Interviewer: The target is a FabA-like protein from Rhodococcus, or possibly one domain of it: MSAATPVATAIVIRPDADGAFEGSMVVDPDDPIFAGHYPGFPIYPGVCLAEVAHRVALTALGRPDIRLAEIESSRFLYPIAPGDRLLISGKAIGMRCAVDIHVAHQPQPVRAARVRLSFRSEDE

The starting minibinder is: MSELVRLHLAEVVDGRLVVRSVEVPADEVPRLTPESLERLFGDGPDVRVDVQSVRAPDGSERRRVHVYDGKYLRELVV

Predicted starting complex, target first:
């Protein structure tokens, strides 16, 4: 079983206020995940977006010794293509984090995913 | 001889998100509905199914399906 998720691109996260944050990443057009998902029809997998959300939430929570407890919900609303620029935003409150992902399109960004995650401390 | 389609699974394991994939025969999937996907991949009160229409380059319409239940996220395009 592979533990690795193929999110190799650095995700830039900037805190805002009261647990809010913003960030971005570019979907690497050479990501090997596209070879199998799907030949001739590349779509960045929703499971990879869940890992993006997970990494962003860990950064936003910024607490030592927290662990992912649950994917509380996920919605995948727009297919993401190789090379797309993702605009990430969300809010971390307590041990929970809501993450929104948009694709930077003209004339305005398109919502592509929403993921809600919960965490617990290592001692729970 | 049945064509295989790829199902991606994300699972929370030991506090981390672990992603793997499996292949299933396409002829096991041709009558997919939100209900049949719930039976195939999960059948509990917290199971949710999202279906999205996507247009393939050949002009055909495909369905991108996600099934999740708090611990698992599964993805399939048919």
């Amino acid at each position: 079983m592979s533990a690795a998720t193929p999110v190799a691109t650095a995700i830039v996260i900037r805190p805002d206020a009261d647990g809010a944050f913003e960030g971005s990443m570019v979907v690497d057009p050479d990501d090997p995940i596209f070879a199998g998902h799907y030949p001739g029809f590349p779509i960045y997998p929703g499971v990879c977006l869940a890992e993006v959300a997970h990494r962003v939430a860990l950064t936003a929570l910024g607490r030592p010794d927290i662990r992912l407890a649950e994917i509380e919900s996920s919605r995948f609303l727009y297919p993401i293509a190789p090379g797309d620029r993702l605009l990430i935003s969300g809010k971390a409150i307590g041990m929970r984090c809501a993450v929104d992902i948009h694709v930077a399109h003209q004339p305005q960004p398109v919502r592509a995913a929403r993921v809600r995650l919960s965490f617990r401390s290592e001692d729970e | 001889m049945s064509e295989l389609v790829r199902l991606h699974l994300a699972e929370v394991v030991d506090g981390r998100l672990v992603v793997r994939s499996v292949e299933v025969p396409a002829d096991e999937v041709p009558r997919l509905t939100p209900e049949s996907l719930e039976r195939l991949f999960g059948d509990g009160p917290d199971v949710r199914v999202d279906v999205q229409s996507v247009r393939a380059p050949d002009g055909s319409e495909r369905r991108r399906v996600h099934v999740y239940d708090g611990k698992y996220l599964r993805e399939l395009v048919v």

Designer: All structures and binding changes here are computed predictions, not measurements.

Interviewer: Is the V77L variant a poorer binder than the starting design?

Designer: No, it is predicted to be equivalent. On the binder's fifth strand, leucine keeps valine's packing and backbone hydrogen bond with target Tyr38, so its extra carbon seems to add little. The starting design remains the parent sequence.

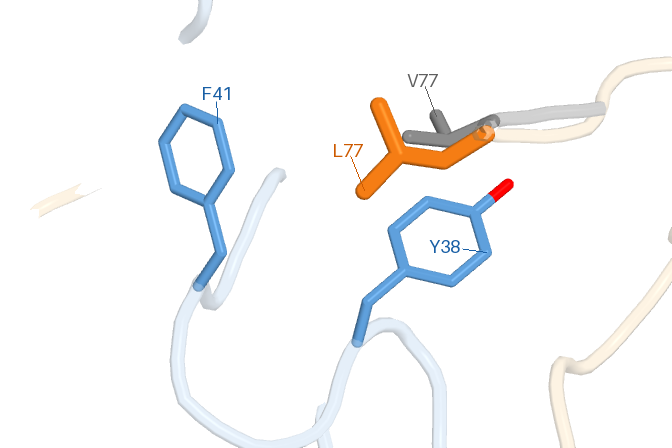
V77L near target Tyr38 and Phe41, with the old side chain gray, the new one orange and target residues blue. Only one of the repeated predictions is pictured each time, with dashes for its possible hydrogen bonds; the description keeps to bonds found in a majority of the models.

Interviewer: How does V19I fare?

Designer: About equally, by prediction. On the second strand, isoleucine keeps valine's contact with target Val47 and also reaches Glu51, whose charged side chain offers little hydrophobic surface. The edit is set aside.

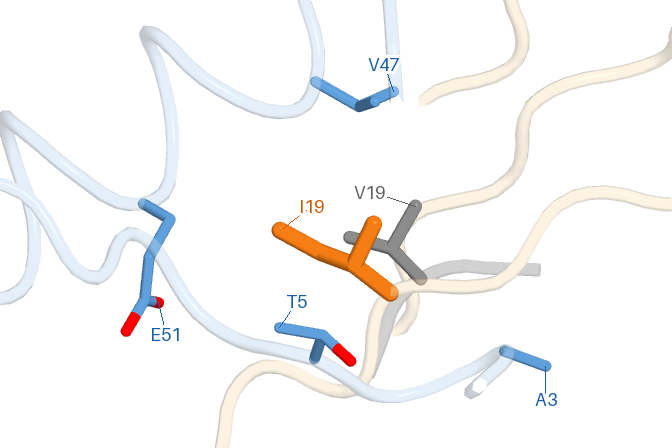
V19I near target Val47 and Glu51.

Interviewer: Is H8Y/V19I/E75Y favourable or unfavourable for binding?

Designer: Neither; it looks neutral in the model and is not kept. The binder shifts, and its first-strand Tyr8 extends beyond histidine's partners, target His37 and Val47, to Ala4, Ile33 and Pro45. On the fifth strand, Tyr75 loses glutamate's hydrogen bond to the target's Gly46 backbone. Gains and losses may cancel.

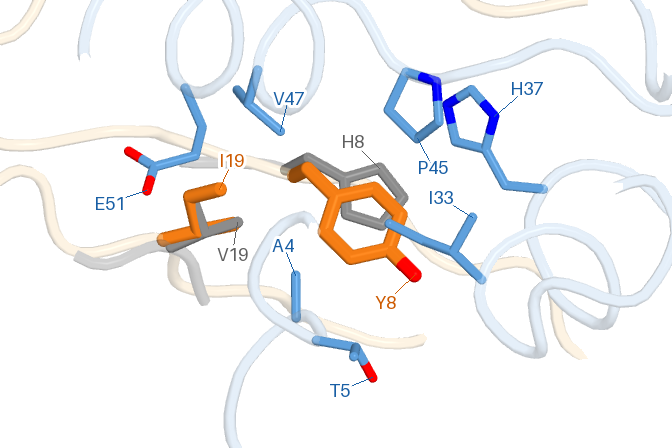
H8Y and V19I near target Ile33, His37, Pro45 and Val47.

Interviewer: Is V19I/D69N/V77L a poorer binder than the parent sequence?

Designer: No, it is predicted to be better, and becomes the parent sequence. Binder Ile19 adds a backbone hydrogen bond to target Ala4, while Leu77 stays against target Tyr38 but loses its hydrogen bond. Position 69, on the fourth strand, makes no lasting contact either way. V19I and V77L were each neutral alone, so removing aspartate's charge or combining the edits may matter.

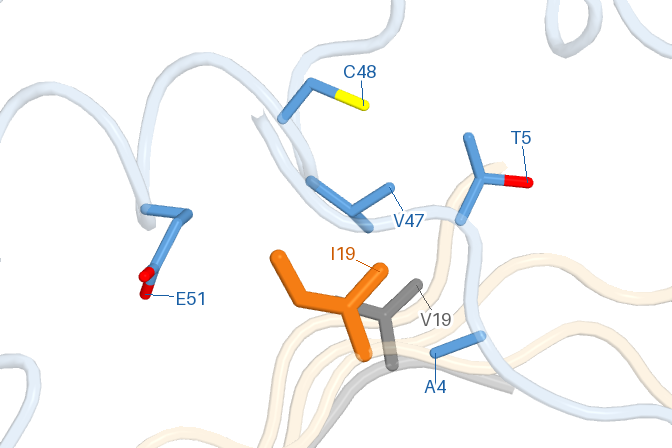
V19I near target Ala4, Val47 and Glu51.

Interviewer: Briefly, how does K71R compare?

Designer: It is expected to bind about equally. The binder's loop lysine hydrogen-bonds to the target's Ala69 backbone, whereas arginine finds no settled partner. That bond appears dispensable, though the parent sequence keeps lysine.

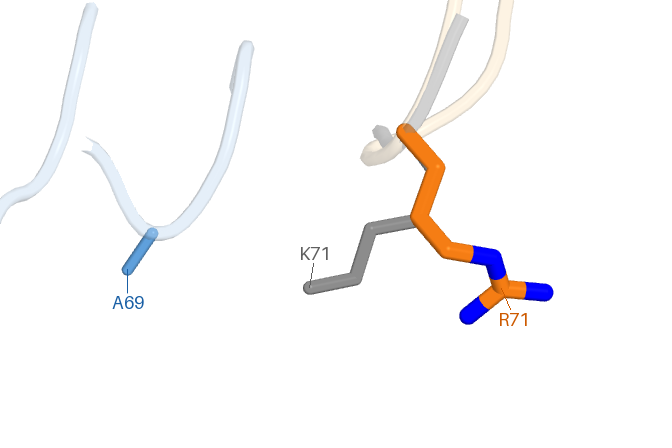
K71R near target Ala69.

Interviewer: Does R55I help or hurt binding?

Designer: Neither, in the prediction. Both side chains on this third-strand site only graze target Phe41, which probably leaves little to gain from a hydrophobic replacement. Arginine stays.

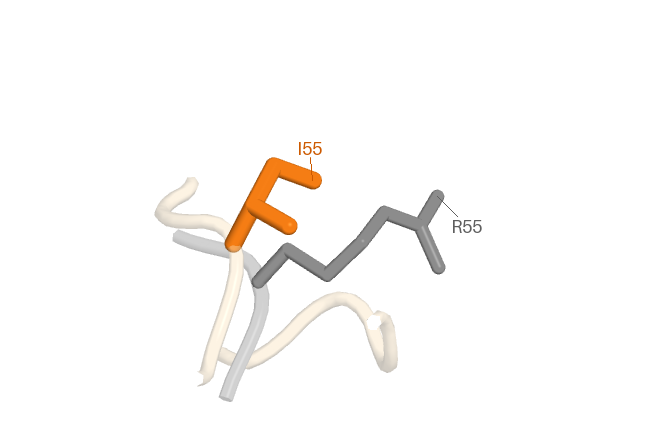
R55I, with no target residue close enough to be drawn.

Interviewer: Is R6K/L17G/Y68A a poorer binder?

Designer: Yes, it is predicted to be poorer and is dropped. On the binder's second strand, Leu17 nestles among target Ala50, Glu51, His54, Leu68 and Ile71, and glycine has no side chain to fill that space. Fourth-strand Ala68 loses tyrosine's contact with target Ser73, while position 6 had little contact to lose. The missing leucine is a plausible cause, but is not isolated.

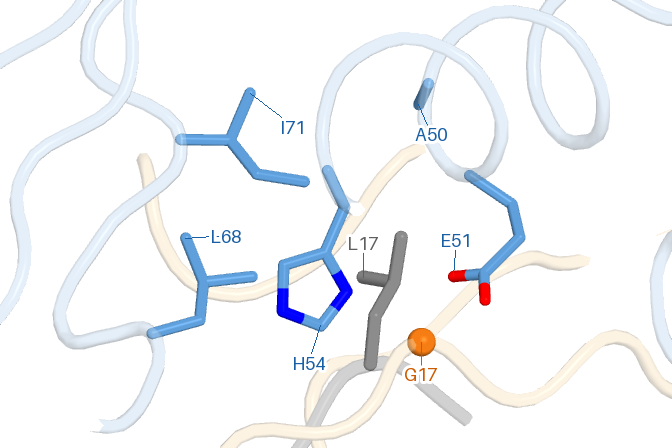
L17G near target Ala50, Glu51, His54, Leu68 and Ile71.

Interviewer: How does H8Y fare by itself?

Designer: Better, according to the model, and it joins the parent sequence. Histidine here touches only target His37. Tyrosine also covers Ile33, Pro45 and Val47, and hydrogen-bonds to the Ile33 backbone. A larger ring with a hydroxyl tip seems to suit this mostly hydrophobic patch. Nearby, binder Glu3 and Val5 settle against target Pro39.

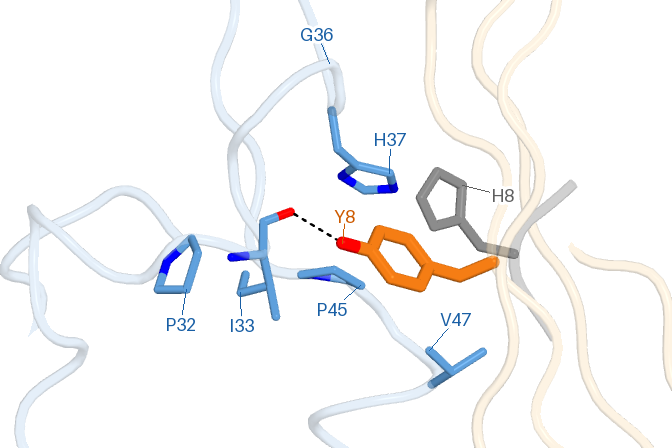
H8Y near target Ile33, His37, Pro45 and Val47.

Interviewer: Is V47P/H66V/E75F favourable or unfavourable?

Designer: Strongly unfavourable, as modelled, so it is discarded. The binder shifts, and fourth-strand Val66 loses histidine's contact with target Phe76. Binder Phe75 trades glutamate's hydrogen bonds to target His37 and Gly46 for packing against Ala50, Ile71 and Phe76. Binder loop position 47 stays off the interface, although proline could strain the fold. These effects cannot be separated.

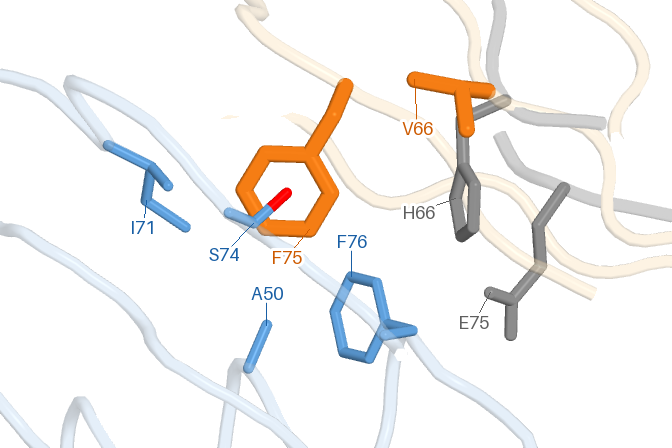
E75F and H66V near target Ala50, Ile71 and Phe76, with the old binder laid onto the new pose.

Interviewer: Is A10P/A56N/E75D a poorer binder?

Designer: Yes, far poorer by prediction, and it is not kept. No reliable placement emerges, so the new contacts are unknown. In the parent sequence, Ala10 meets target Val47 and Ala56 meets target Phe41. Proline could disrupt the first strand, asparagine brings polarity to an aromatic surface, and aspartate shortens Glu75's reach.

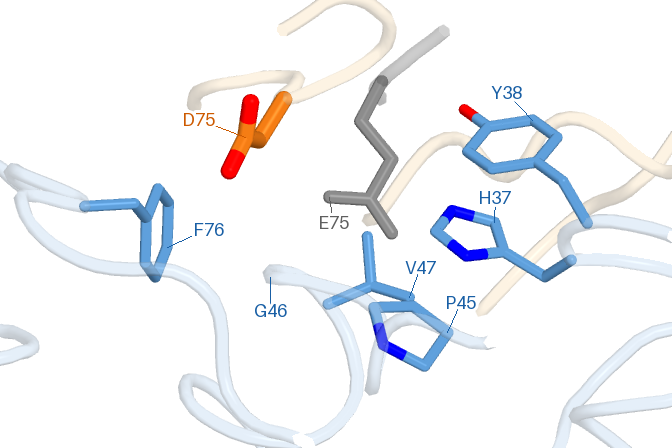
E75D near target His37, Pro45 and Gly46.

Interviewer: How does L9Y/E61P/G70R compare with the parent sequence?

Designer: It is predicted to fare better, and all three edits carry forward. Binder loop Arg70 keeps glycine's backbone hydrogen bond to target Ile71 and adds packing and a salt bridge with target Glu70. Binder Tyr9, like leucine, only brushes target Val47, and position 61 remains off the interface. Charge pairing is the most visible explanation, though the other edits may contribute.

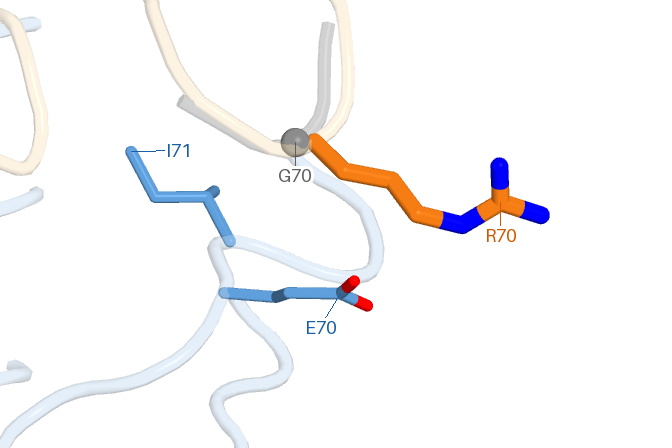
G70R near target Glu70 and Ile71.

Interviewer: Does Y8S/A56Y/L77I favour binding?

Designer: No, the prediction is unfavourable, and the parent sequence stands. Binder Ser8 retains only target Val47 from tyrosine's patch, and the neighbouring contacts with target Pro39 disappear. Binder Tyr56 meets target Phe41 as alanine did, and Ile77 adds target Ile43. Those changes apparently cannot offset the lost ring.

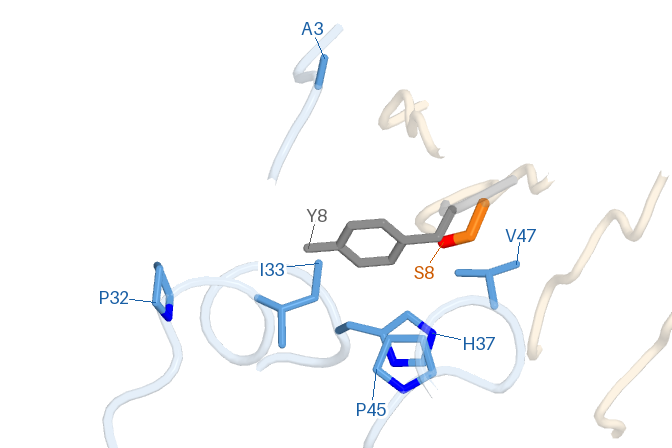
Y8S near target Ile33, His37, Pro45 and Val47.

Interviewer: Is E3H/Y8R/R64K a poorer binder?

Designer: Yes, it is expected to be much poorer and is dropped. Binder Arg8 reaches target His37, Pro45 and Val47 but loses Ile33 and its hydrogen bond. Binder His3 leaves target Pro39, while Lys64 preserves arginine's contact with target Ile43. A flexible, charged chain may substitute badly for tyrosine, although the blame could be shared.

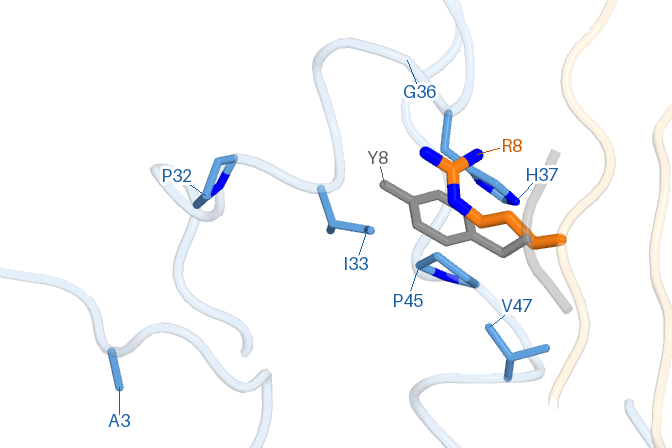
Y8R near target Ile33, His37, Pro45 and Val47.

Interviewer: How does D14E/G15M/D50G fare?

Designer: Far worse in the model, so none is kept. In a binder loop, Met15 keeps glycine's backbone bond to target Leu68 and gains contact with Arg67 and Arg120, while Glu14 loses aspartate's faint touch on target Arg67. On the third strand, Gly50 removes the salt bridge to target Arg75. Taking glycine out of a loop and putting it into a strand could also destabilise the binder.

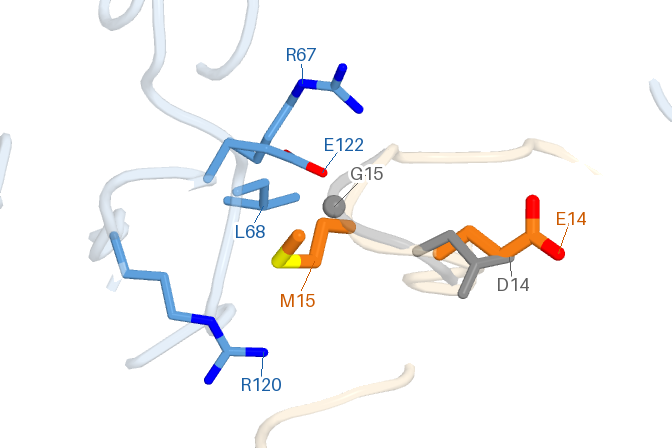
G15M and D14E near target Arg67, Leu68 and Arg120.

Interviewer: Is Y68Q favourable or unfavourable?

Designer: Favourable, by prediction, and it enters the parent sequence. Binder Tyr68 only skims target Ser74, whereas glutamine hydrogen-bonds to both its backbone and its side chain. A flexible amide, able to donate and accept, seems to match this polar strand better than a bulky ring.

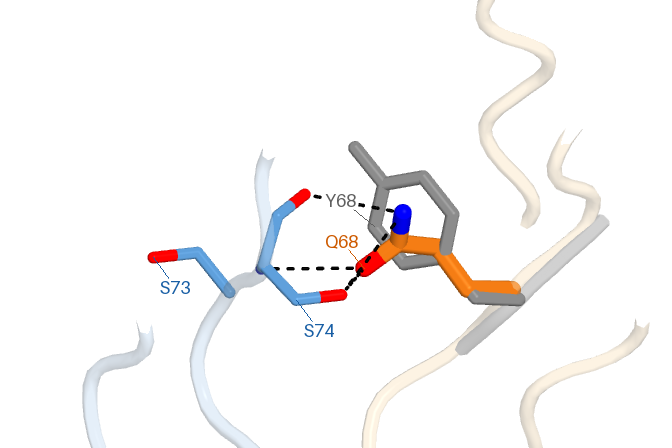
Y68Q near target Ser73 and Ser74.

Interviewer: Is S21L a poorer binder?

Designer: Yes, it is predicted to be far poorer, so serine stays. Neither residue holds a contact from this second-strand position, so local contacts do not explain the result. Elsewhere, the binder's N-terminal stretch loses target Pro39 and its backbone bond to Gly36, suggesting an indirect effect.

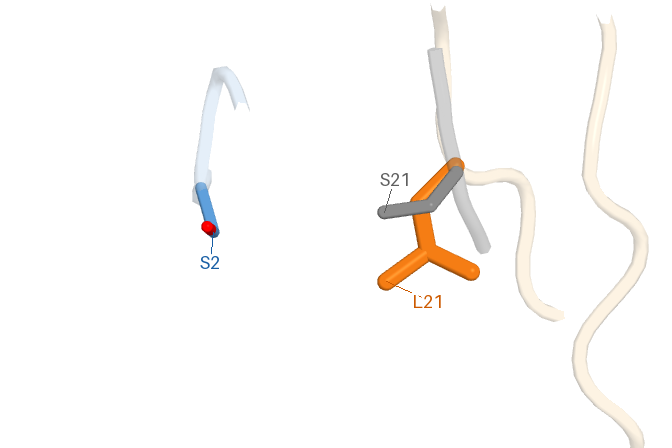
S21L near target Ser2.

Interviewer: How does H66R/Q68R/R70G compare?

Designer: It is modelled as much worse and is discarded. Binder Arg66 scarcely reaches target Phe76, Arg68 gives up the hydrogen bonds to target Ser74, and Gly70 loses both the salt bridge to target Glu70 and the backbone bond to Ile71. The whole edge loosens, so no single edit can be blamed.

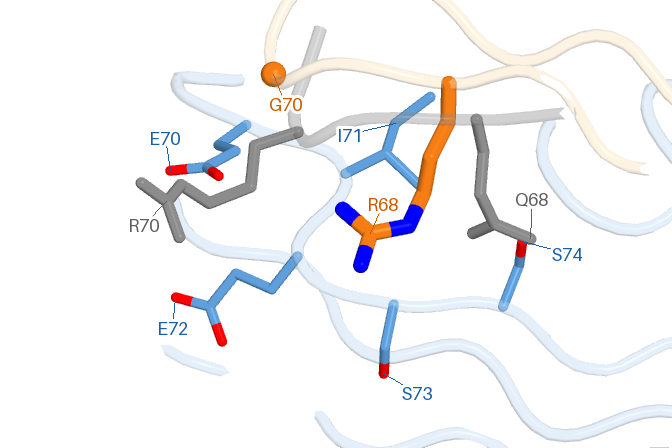
R70G and Q68R near target Glu70, Ile71 and Ser74.

Interviewer: Does E75Y alone help or hurt?

Designer: It hurts predicted binding badly, and glutamate stays. Binder Tyr75 keeps the hydrogen bond to the target's Gly46 backbone and adds packing against His37, Pro45 and Gly46, so its contacts do not explain the drop. A similar cost may have masked the benefit of H8Y when the two appeared together.

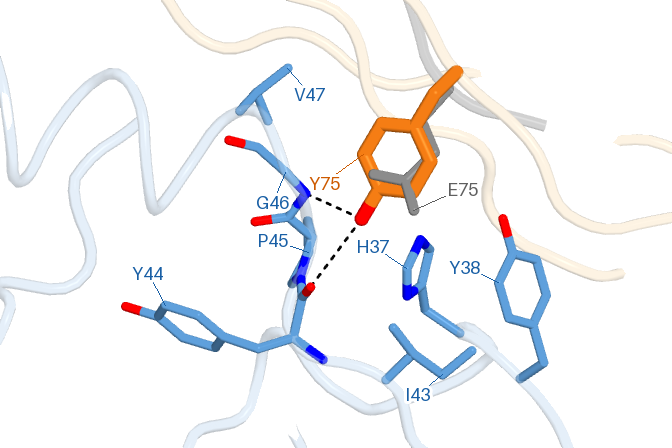
E75Y near target His37, Pro45 and Gly46.

Interviewer: Which design is best overall?

Designer: The one carrying H8Y/L9Y/V19I/E61P/Y68Q/D69N/G70R/V77L. It is predicted to bind far better than the starting design, with a confidently modelled interface.

Its sequence is: MSELVRLYYAEVVDGRLVIRSVEVPADEVPRLTPESLERLFGDGPDVRVDVQSVRAPDGSPRRRVHVQNRKYLRELLV

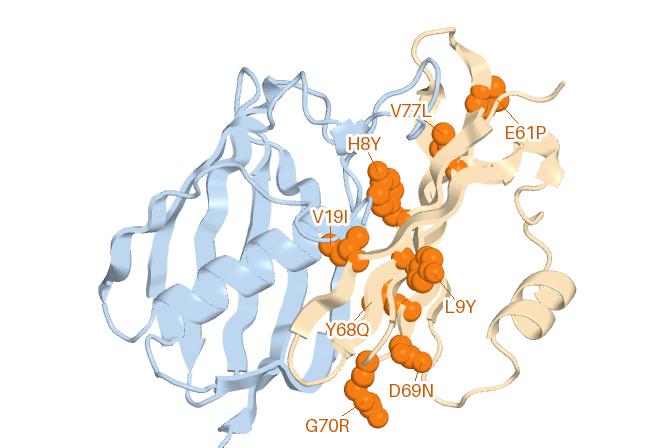
The final complex, with the target pale blue, the binder pale orange and side chains that differ from the start as orange spheres.

Interviewer: What does this target want from a binder?

Designer: Most clearly, the predictions favour tyrosine at binder position 8, covering the target's Ile33, His37, Pro45 and Val47, and glutamine at 68, hydrogen-bonding to target Ser74. Evidence from combined edits also supports arginine at 70 opposite target Glu70, leucine at 17 against target Ala50, Leu68 and Ile71, and histidine at 66 beside target Phe76. Hydrophobic binder residues at 10, 19, 54, 73 and 77 supply further packing.

The models favour keeping Glu75 and Ser21, and preserving the binder's N-terminal contacts with target Gly36 and Pro39, which several weaker variants lose. They argue against tyrosine at 75 and leucine at 21 and, less directly, against serine or arginine at 8 and glycine at 17 or 50. Extra bulk seems to pay only where its shape and hydrogen bonding match the target's surface.